# Editing an antibody Fv against a Tepidiforma biotin carboxyl carrier protein

The target was the 3-methylcrotonyl-CoA carboxylase alpha subunit/acetyl-CoA carboxylase biotin carboxyl carrier protein from Tepidiforma.

Target sequence, possibly a single domain: MPNELHSPMTGTIKEVLTRPGDHIEPGRELFVVESMKMELPIEAEVAGTVAEVLVSAGERVEQGQPLLRLA

Starting Fv, with VH and VL each numbered sequentially: VH: QLQLQESGPGLVKPSETLTLTCTVSGGSIKERGYFWVWIRQPPGKGLEWIGHISSSEVTNYNPSLKSRVTVSVDTSKNQFSLKLNSVAATDTALYYCARARFIAGQILKLIWGQGTLVTVSS VL: QSALTQPASVSGSPGQSITISCTGTSSDVEGFKDVSWYQQHPGKAPELMIYKVSIRLSGVSDRFSGSKSGNTASLTISGLQAEDEADYYCSSTTSSYLTVFGGGTKLTVL

The two are predicted to dock like this:
């Protein structure tokens, strides 16, 4: 979907750092994913307003899985 | 301002162990989202990623070197190190330490040290 | 042996366009979806120019463009200039967080 941020990796969501209504800019950390014992940030790549967060902390995600949708 | 400086011997004998240390200033080696990297370049040849250690102290090594390589950190000194066992003439190279930033699933945007030439010779 | 294959050299005349290819193997499945390009002038450390196939870093001329088709990424340099003479490396990070470089391509401007 063109208005979605997708996970760049497979892993487990450790932190969700954004919520619906947030205004985000490129470089803003939005999630922390644990992959291969590393905690790695996932950053915004485009500016926008978060409409929906599609995952929760503790959830396993696959590479390419949508994590949030922009308004 | 982040700076990286390699230190170690310029000459190592065959079959011995090469140890290099990278001292980090202007930033913390424990900062999330970064990888601490060793890369080498033999004279006149291409770049070779040796290995790295994450801010969580997880290591990853080039499979061709994995049996001989150890990368470690000393957080009290804000340093990370390369140990390469059983060196041979083919290990002669310019060795760089670097900090890489994790971006979108890739290890990118290296800030490089000065590089140190290591020659393996009798 | 590199998992990313580049030609050893390419050449062109000032004002021409040239393309440097980078072909990955399918080991690690999809490990080459995102490709980066580095430029290295003699005596200097490599500098990142392009990441995520086609995104130029700030300050990189729009004469440099990246693209990818299937398992081959391409760096195209248009309006070739003498200062473009350098070594060029493609790179990618695998799903197991191993970063690899291609073997490098020497660009000569004739």
């Amino acid at each position: 979907m063109p208005n979605e941020l997708h996970s760049p990796m497979t892993g487990t969501i450790k932190e969700v750092l954004t919520r619906p209504g947030d205004h985000i800019e490129p470089g803003r950390e939005l999630f922390v994913v644990e992959s291969m014992k590393m905690e790695l940030p996932i950053e915004a790549e485009v500016a926008g307003t978060v409409a929906e967060v599609l995952v929760s902390a503790g959830e396993r995600v696959e590479q390419g899985q949508p994590l949030l949708r922009l308004a | 301002q982040l700076q990286l400086q390699e230190s170690g011997p310029g000459l190592v004998k065959p079959s011995e162990t090469l140890t290099l240390t990278c001292t980090v200033s202007g930033g913390s080696i424990k900062e999330r989202g970064y990888f601490w990297v060793w890369i080498r370049q033999p004279p006149g040849k291409g770049l070779e990623w040796i290995g790295h250690i994450s801010s969580s102290e997880v290591t990853n090594y080039n499979p061709s070197l994995k049996s001989r390589v150890t990368v470690s950190v000393d957080t009290s000194k804000n340093q990370f190190s390369l140990k390469l066992n059983s060196v041979a003439a083919t290990d002669t190279a310019l060795y760089y330490c670097a900090r890489a930033r994790f971006i979108a699933g890739q290890i990118l945007k290296l800030i490089w040290g000065q590089g140190t030439l290591v020659t393996v010779s009798s | 042996q590199s998992a990313l294959t580049q030609p050893a050299s390419v050449s062109g005349s000032p004002g021409q366009s040239i393309t440097i290819s980078c072909t990955g193997t399918s080991s690690d499945v999809e490990g080459f979806k995102d490709v980066s390009w580095y430029q290295q002038h003699p005596g200097k450390a490599p500098e990142l120019m392009i990441y995520k196939v086609s995104i130029r870093l700030s300050g990189v001329s729009d004469r440099f463009s990246g693209s990818k088709s299937g398992n081959t990424a391409s760096l195209t340099i248009s309006g070739l200039q003498a200062e473009d003479e350098a070594d060029y490396y493609c790179s990618s990070t695998t799903s197991s967080y191993l970063t690899v470089f291609g073997g490098g391509t020497k660009l000569t401007v004739l």

All structures and outcomes here were computed rather than measured, so each verdict reflects a prediction about the interface.

## 1. VH G to F at position 33 and F to L at position 35

This double mutant ranked higher than the starting design. VH G33 had only grazed target P41, whereas the new ring lay against target E29, V32 and P41. VH L35 gave up the contacts F35 had made with target M38 and L40. Elsewhere, VH F102 reached target M38 and VH I103 reached P41, while VL Y97 lost target L40.

The added surface at position 33 plausibly outweighed the loss at 35, although the pair did not separate their effects. Both edits entered the current lead.

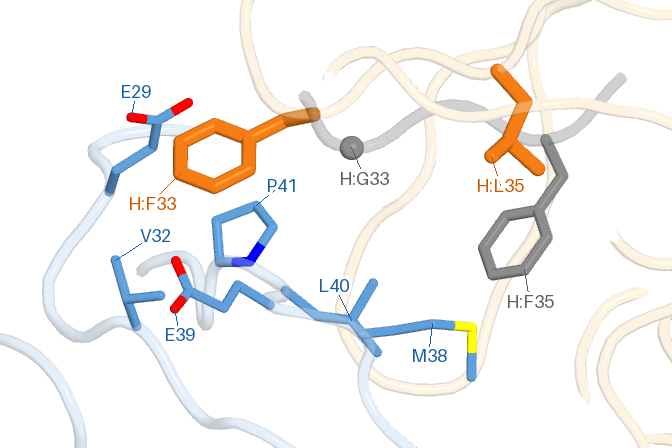
VH G to F at position 33 and F to L at position 35 near target E29, V32, M38, L40 and P41, with old side chains gray, new ones orange and target residues blue. The close-ups each come from a single predicted structure, whose polar contacts are dashed; a bond that most other predictions lack is treated as absent in the text.

## 2. VH V to T at position 58

Predicted affinity decreased sharply, and the edit was dropped. VH V58 had brushed target K37 and M38, while threonine brushed only M38, and VH A104 shifted from target M9 to P8. Threonine replaces a methyl with a hydroxyl, which may have suited this hydrocarbon surface poorly, but such small contact changes did not explain so large a fall.

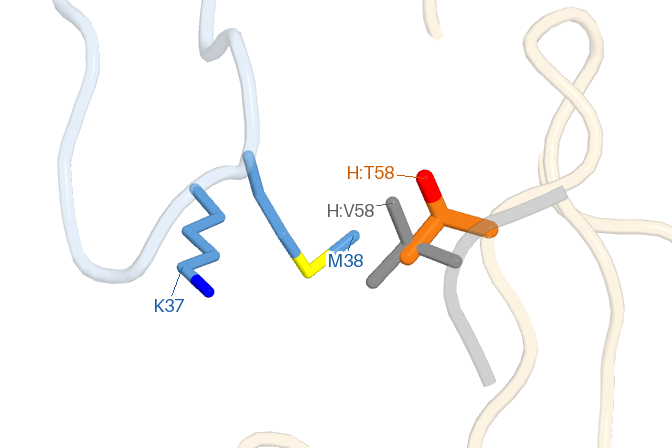
VH V to T at position 58, beside target K37 and M38.

## 3. VH R to I at position 32

By the model, this mutant was far less likely to bind than the current lead. VH R32 had formed salt bridges with target E15 and E39, which an uncharged isoleucine cannot do. Losing that pairing was a likely cause, but the mutant could not be placed reliably on the target, so its contacts were unknown. Arginine stayed.

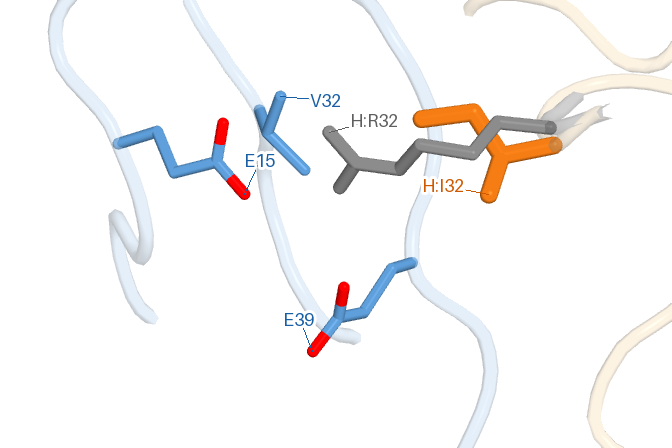
VH R to I at position 32, with the mutant superimposed on the earlier complex near target E15, V32 and E39.

## 4. VH S to Y at position 54 and V to W at position 58

The modelled interaction got stronger, and both edits were carried forward. VH S54 had made no lasting contact, but tyrosine reached target M38 and L40 and hydrogen-bonded to the backbone of E39. VH W58 settled against target K37 and M38, which valine had only skimmed, while VH F33 lost target V32.

Broad aromatic rings can cover both methionine and the hydrocarbon stem of lysine. That probably helped, though neither edit could be credited alone.

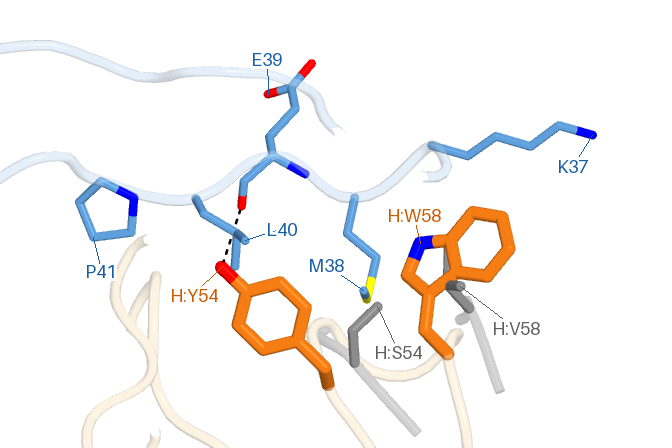
VH S to Y at position 54 and V to W at position 58, along target K37 to P41.

## 5. VH F to S at position 33

This mutant ranked far below the current lead and was discarded. VH F33 had rested against target E29, L40 and P41, of which serine kept only P41. VL Y97 also lost target M38, while VH A104 gained target P8. The result suggested that a small polar side chain left too much of this patch uncovered.

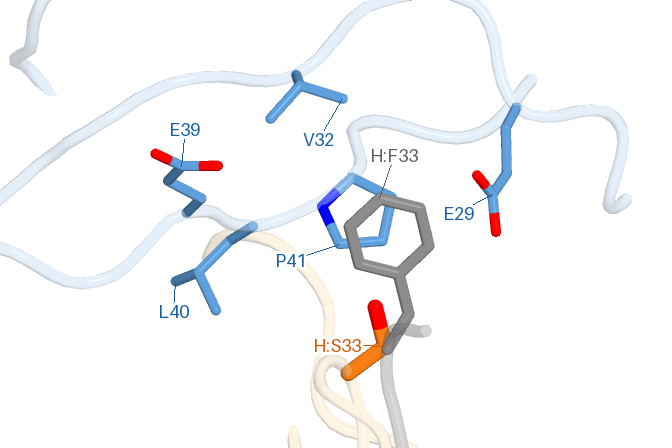
VH F to S at position 33, with target E29, V32, L40 and P41.

## 6. VH W to M at position 58 and A to K at position 104

Together these edits decreased predicted affinity, and neither was kept. VH M58 still touched target K37 and M38. VH A104 had contacted target M9 and shared a backbone-to-backbone hydrogen bond with P41; lysine instead met P8 and formed a salt bridge with E45. VH I103 lost target P41 and E43, although VH F33 and VL Y97 gained contacts.

The new salt bridge may have come at the cost of the loop's close fit, but removing tryptophan could also have been responsible.

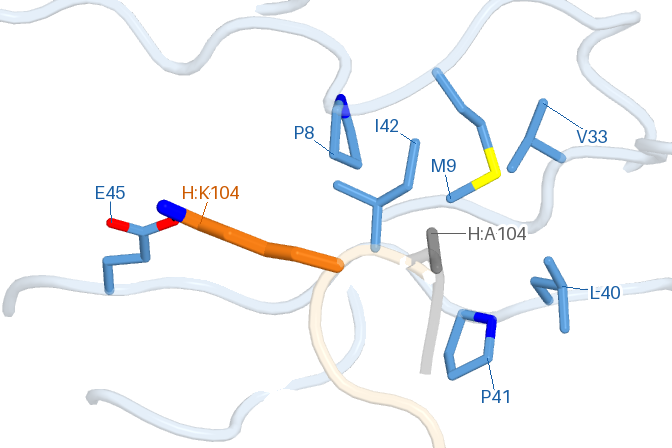
VH A to K at position 104, with target P8, M9, P41 and E45.

## 7. VL Y to G at position 97

The modelled interaction became much weaker, so tyrosine remained. VL Y97 had lain against target M36 and M38, whereas glycine made no persistent contact, and VH Y54 lost target M38 as well. Flexible, sulfur-containing methionines pair well with aromatic faces, and removing the ring probably left them without a good partner.

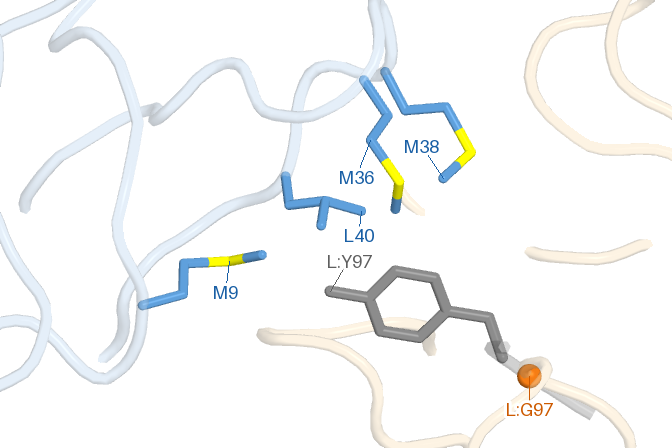
VL Y to G at position 97, with target M9, M36, M38 and L40.

## 8. VH R to L at position 101 and G to L at position 105

The pair ranked far lower, leaving the current lead unchanged. VH R101 had made salt bridges with target E29 and E43, and leucine offered no stable contact in their place. VH L105 pressed against target M9, which glycine had only grazed. Neighbouring contacts also shifted, with VH F33 losing target E29 and VH Y54 losing L40.

The lost charge pairing seemed the likeliest cause, but replacing a flexible loop glycine might have contributed.

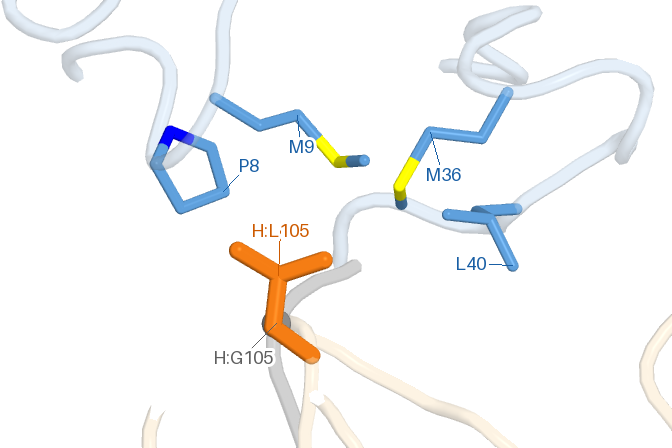
VH G to L at position 105, with target P8, M9, M36 and L40.

## 9. VH F to L at position 102 and A to G at position 104

The model judged this mutant less likely to bind, and it was set aside. VH L102 touched target L40, as phenylalanine had. VH G104 kept the backbone hydrogen bond with target P41 but lost M9, and VH I103 slipped off P41. Despite new contacts from VH W58 and VL Y97, trimming both side chains may have left too little nonpolar surface on the loop.

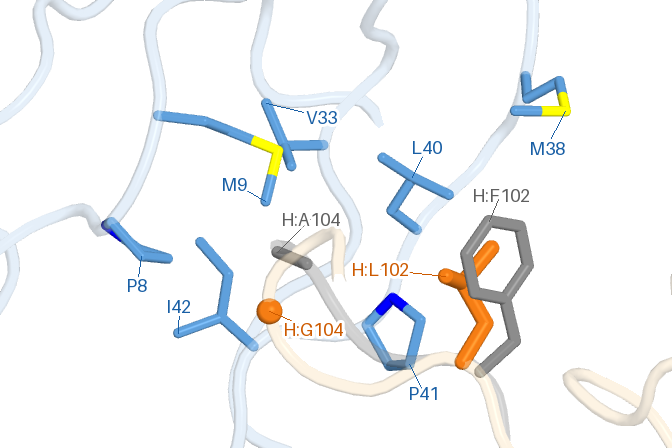
VH F to L at position 102 and A to G at position 104, with target M9, L40 and P41.

## 10. VH Y to R at position 54

A large decrease in predicted affinity ruled this edit out. VH R54 retained the hydrogen bond to the target E39 backbone but lost tyrosine's contacts with M38 and L40, while VL Y97 picked up target L40. The hydrogen bond alone was apparently insufficient without a ring covering the neighbouring hydrophobic side chains.

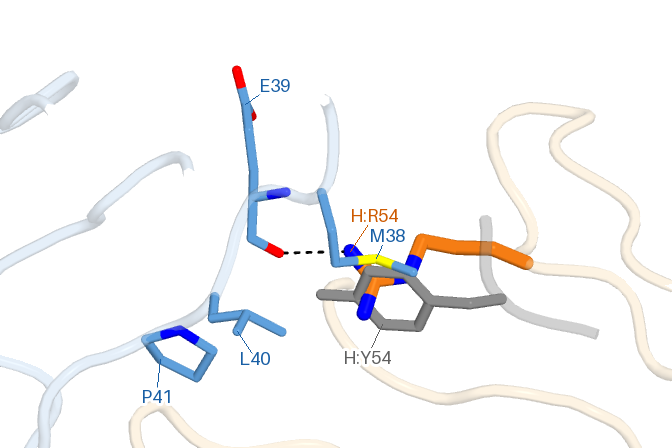
VH Y to R at position 54, with target M38, E39, L40 and P41.

## 11. VH Y to L at position 54

Leucine ranked lower than the current lead, which kept its tyrosine. VH L54 held neither the contacts with target M38 and L40 nor the hydrogen bond to E39, though VH F33 regained target V32. Leucine is hydrophobic but was probably too short to span the gap. The contacts did not explain why it cost less than arginine.

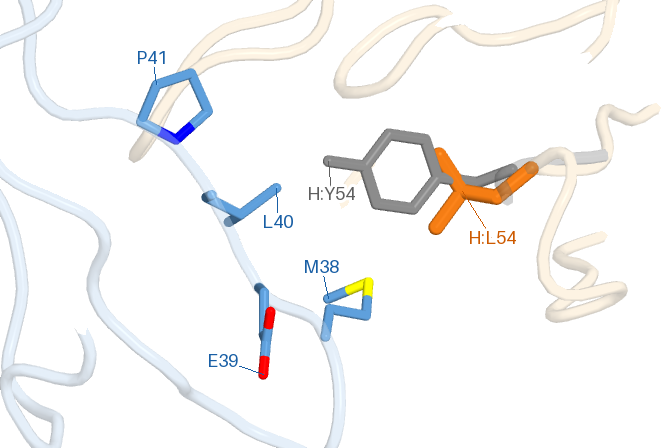
VH Y to L at position 54, with target M38, E39, L40 and P41.

## 12. VH L to F at position 35

Restoring the original residue increased predicted affinity, and this mutant became the current lead. VH L35 had lacked a consistent partner, whereas phenylalanine reached target L40. VH F33, Y54 and F102 gained contacts with target V32, E39 and M9, respectively, while VH I103 and A104 lost some of theirs.

The longer ring seemed to fill the space better. In hindsight, mutant 1 may have advanced despite its leucine: an unfavorable edit can travel with a helpful one.

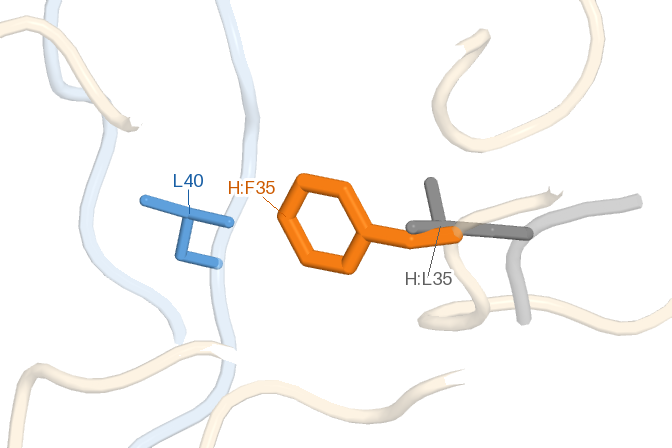
VH L to F at position 35, beside target L40.

## 13. VH F to L at position 33 and F to L at position 102

These edits greatly weakened the modelled interaction and were not retained. VH L33 kept target P41 but lost E29 and V32, while VH L102 kept target L40 and P41 but lost M9. VH F35 also came off target L40, and the salt bridge from VH R101 to target E29 disappeared. The rings may have supported their neighbours as well as covering the target, though their separate shares were unresolved.

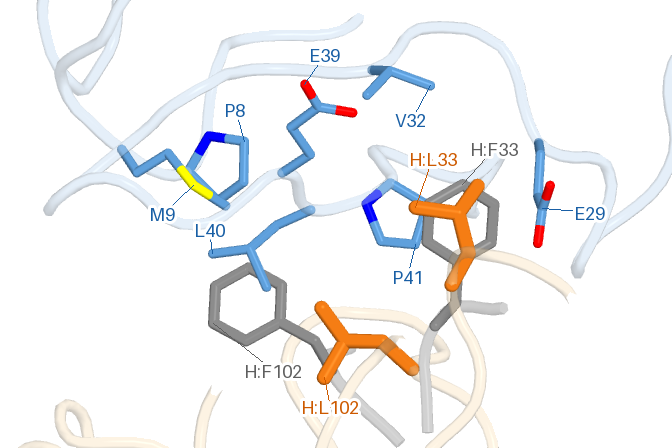
VH F to L at positions 33 and 102, with target M9, E29, V32, L40 and P41.

## 14. VL Y to F at position 97

Predicted affinity was essentially unchanged, and the current lead kept tyrosine. VL F97 lost the hydrogen bond to target S35 but still lay against S35, M36, M38 and L40, and added M9. Alongside the glycine mutant, this suggested that the ring mattered much more than its hydroxyl.

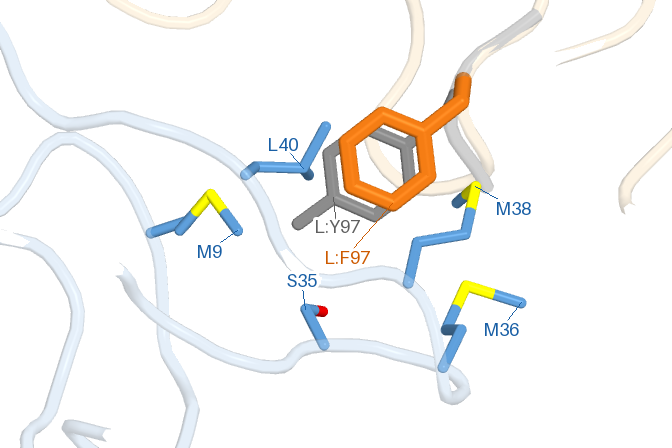
VL Y to F at position 97, with target M9, S35, M36, M38 and L40.

## 15. VH Y to S at position 54 and VL K to Y at position 33

This combination was much less likely to bind, by the model, and was dropped. VH S54 lost all of tyrosine's contacts with target M38, E39 and L40, and VH F35 and F102 also lost target L40. VL K33 had lightly touched target Q63, while VL Y33 found no regular partner. Earlier mutants pointed to VH position 54 as the main cause, without excluding a cost from the VL edit.

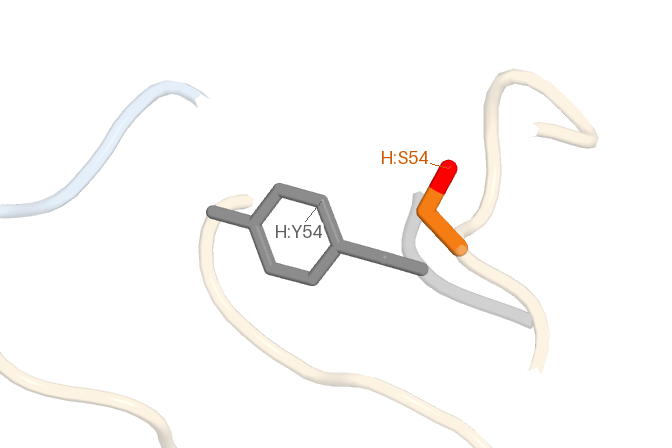
VH Y to S at position 54, with the earlier binder superimposed on the new complex and no target residue near enough to draw.

## 16. VH Y to L at position 54 and VL E to D at position 30

The mutant ranked lower, so neither edit went forward. VH L54 touched target M38 but lost L40 and E39, including the backbone hydrogen bond, while VH F33 picked up both residues. VL D30 lost the faint contact glutamate had made with target Q63. The outcome resembled that of leucine alone, leaving no clear sign of an effect from the VL edit.

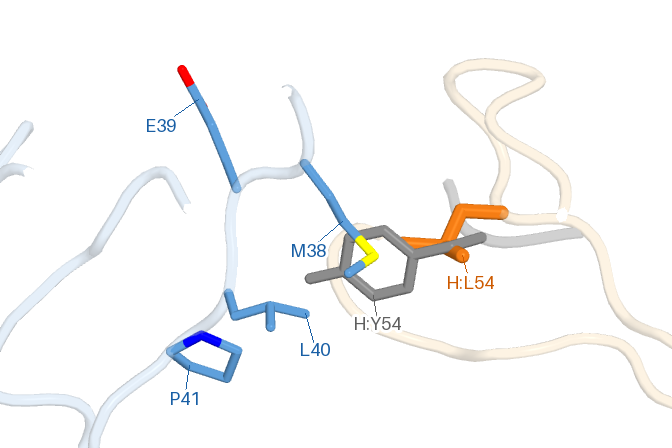
VH Y to L at position 54, alongside target M38 to P41.

## 17. VH L to K at position 110

The modelled interaction grew stronger, and lysine joined the current lead. Neither side chain at VH position 110 made sustained contact with the target. Elsewhere, VH F35 gained target M38 and VH F102 gained P8, while VL S96 lost target M36. An indirect effect on loop shape or longer-range attraction to the target's glutamates was conceivable, but the contacts did not establish a cause.

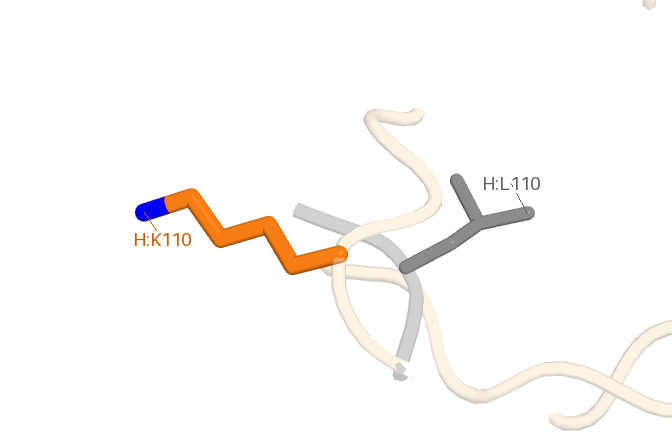
VH L to K at position 110, with no target residue near enough to draw.

## The final design and what the predictions favored

Mutant 17 was the best overall, ranking far above the start with a confidently predicted interface. Its net edits were all in VH: G to F at position 33, S to Y at position 54, V to W at position 58 and L to K at position 110.

Final sequence: VH: QLQLQESGPGLVKPSETLTLTCTVSGGSIKERFYFWVWIRQPPGKGLEWIGHIYSSEWTNYNPSLKSRVTVSVDTSKNQFSLKLNSVAATDTALYYCARARFIAGQILKKIWGQGTLVTVSS VL: QSALTQPASVSGSPGQSITISCTGTSSDVEGFKDVSWYQQHPGKAPELMIYKVSIRLSGVSDRFSGSKSGNTASLTISGLQAEDEADYYCSSTTSSYLTVFGGGTKLTVL

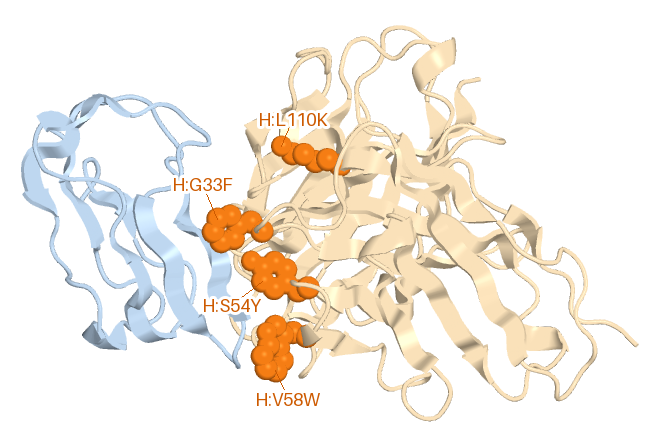
The whole final complex, with the target pale blue, the binder pale orange and side chains that differ from the start as orange spheres.

The predictions favored aromatic coverage of the target's hydrophobic surface around M9, M36, M38, L40 and P41. Single edits supported phenylalanine at VH positions 33 and 35, tyrosine at VH position 54, and either ring at VL position 97. VH W58 and F102 extended that coverage, though their evidence came only from paired edits.

Positive side chains were favored opposite the target's glutamates: VH R32 against E15 and E39, and probably VH R101 against E29 and E43. VL K52 paired with target E45 but was never varied, and VH K110 helped without a steady contact of its own.

The predictions argued against replacing the interface rings with small or aliphatic side chains, exchanging the arginines for hydrophobic residues, or placing threonine at VH position 58. They also disfavored arginine at VH position 54, where the preferred side chain both bonded to the target backbone and covered the nonpolar residues beside it.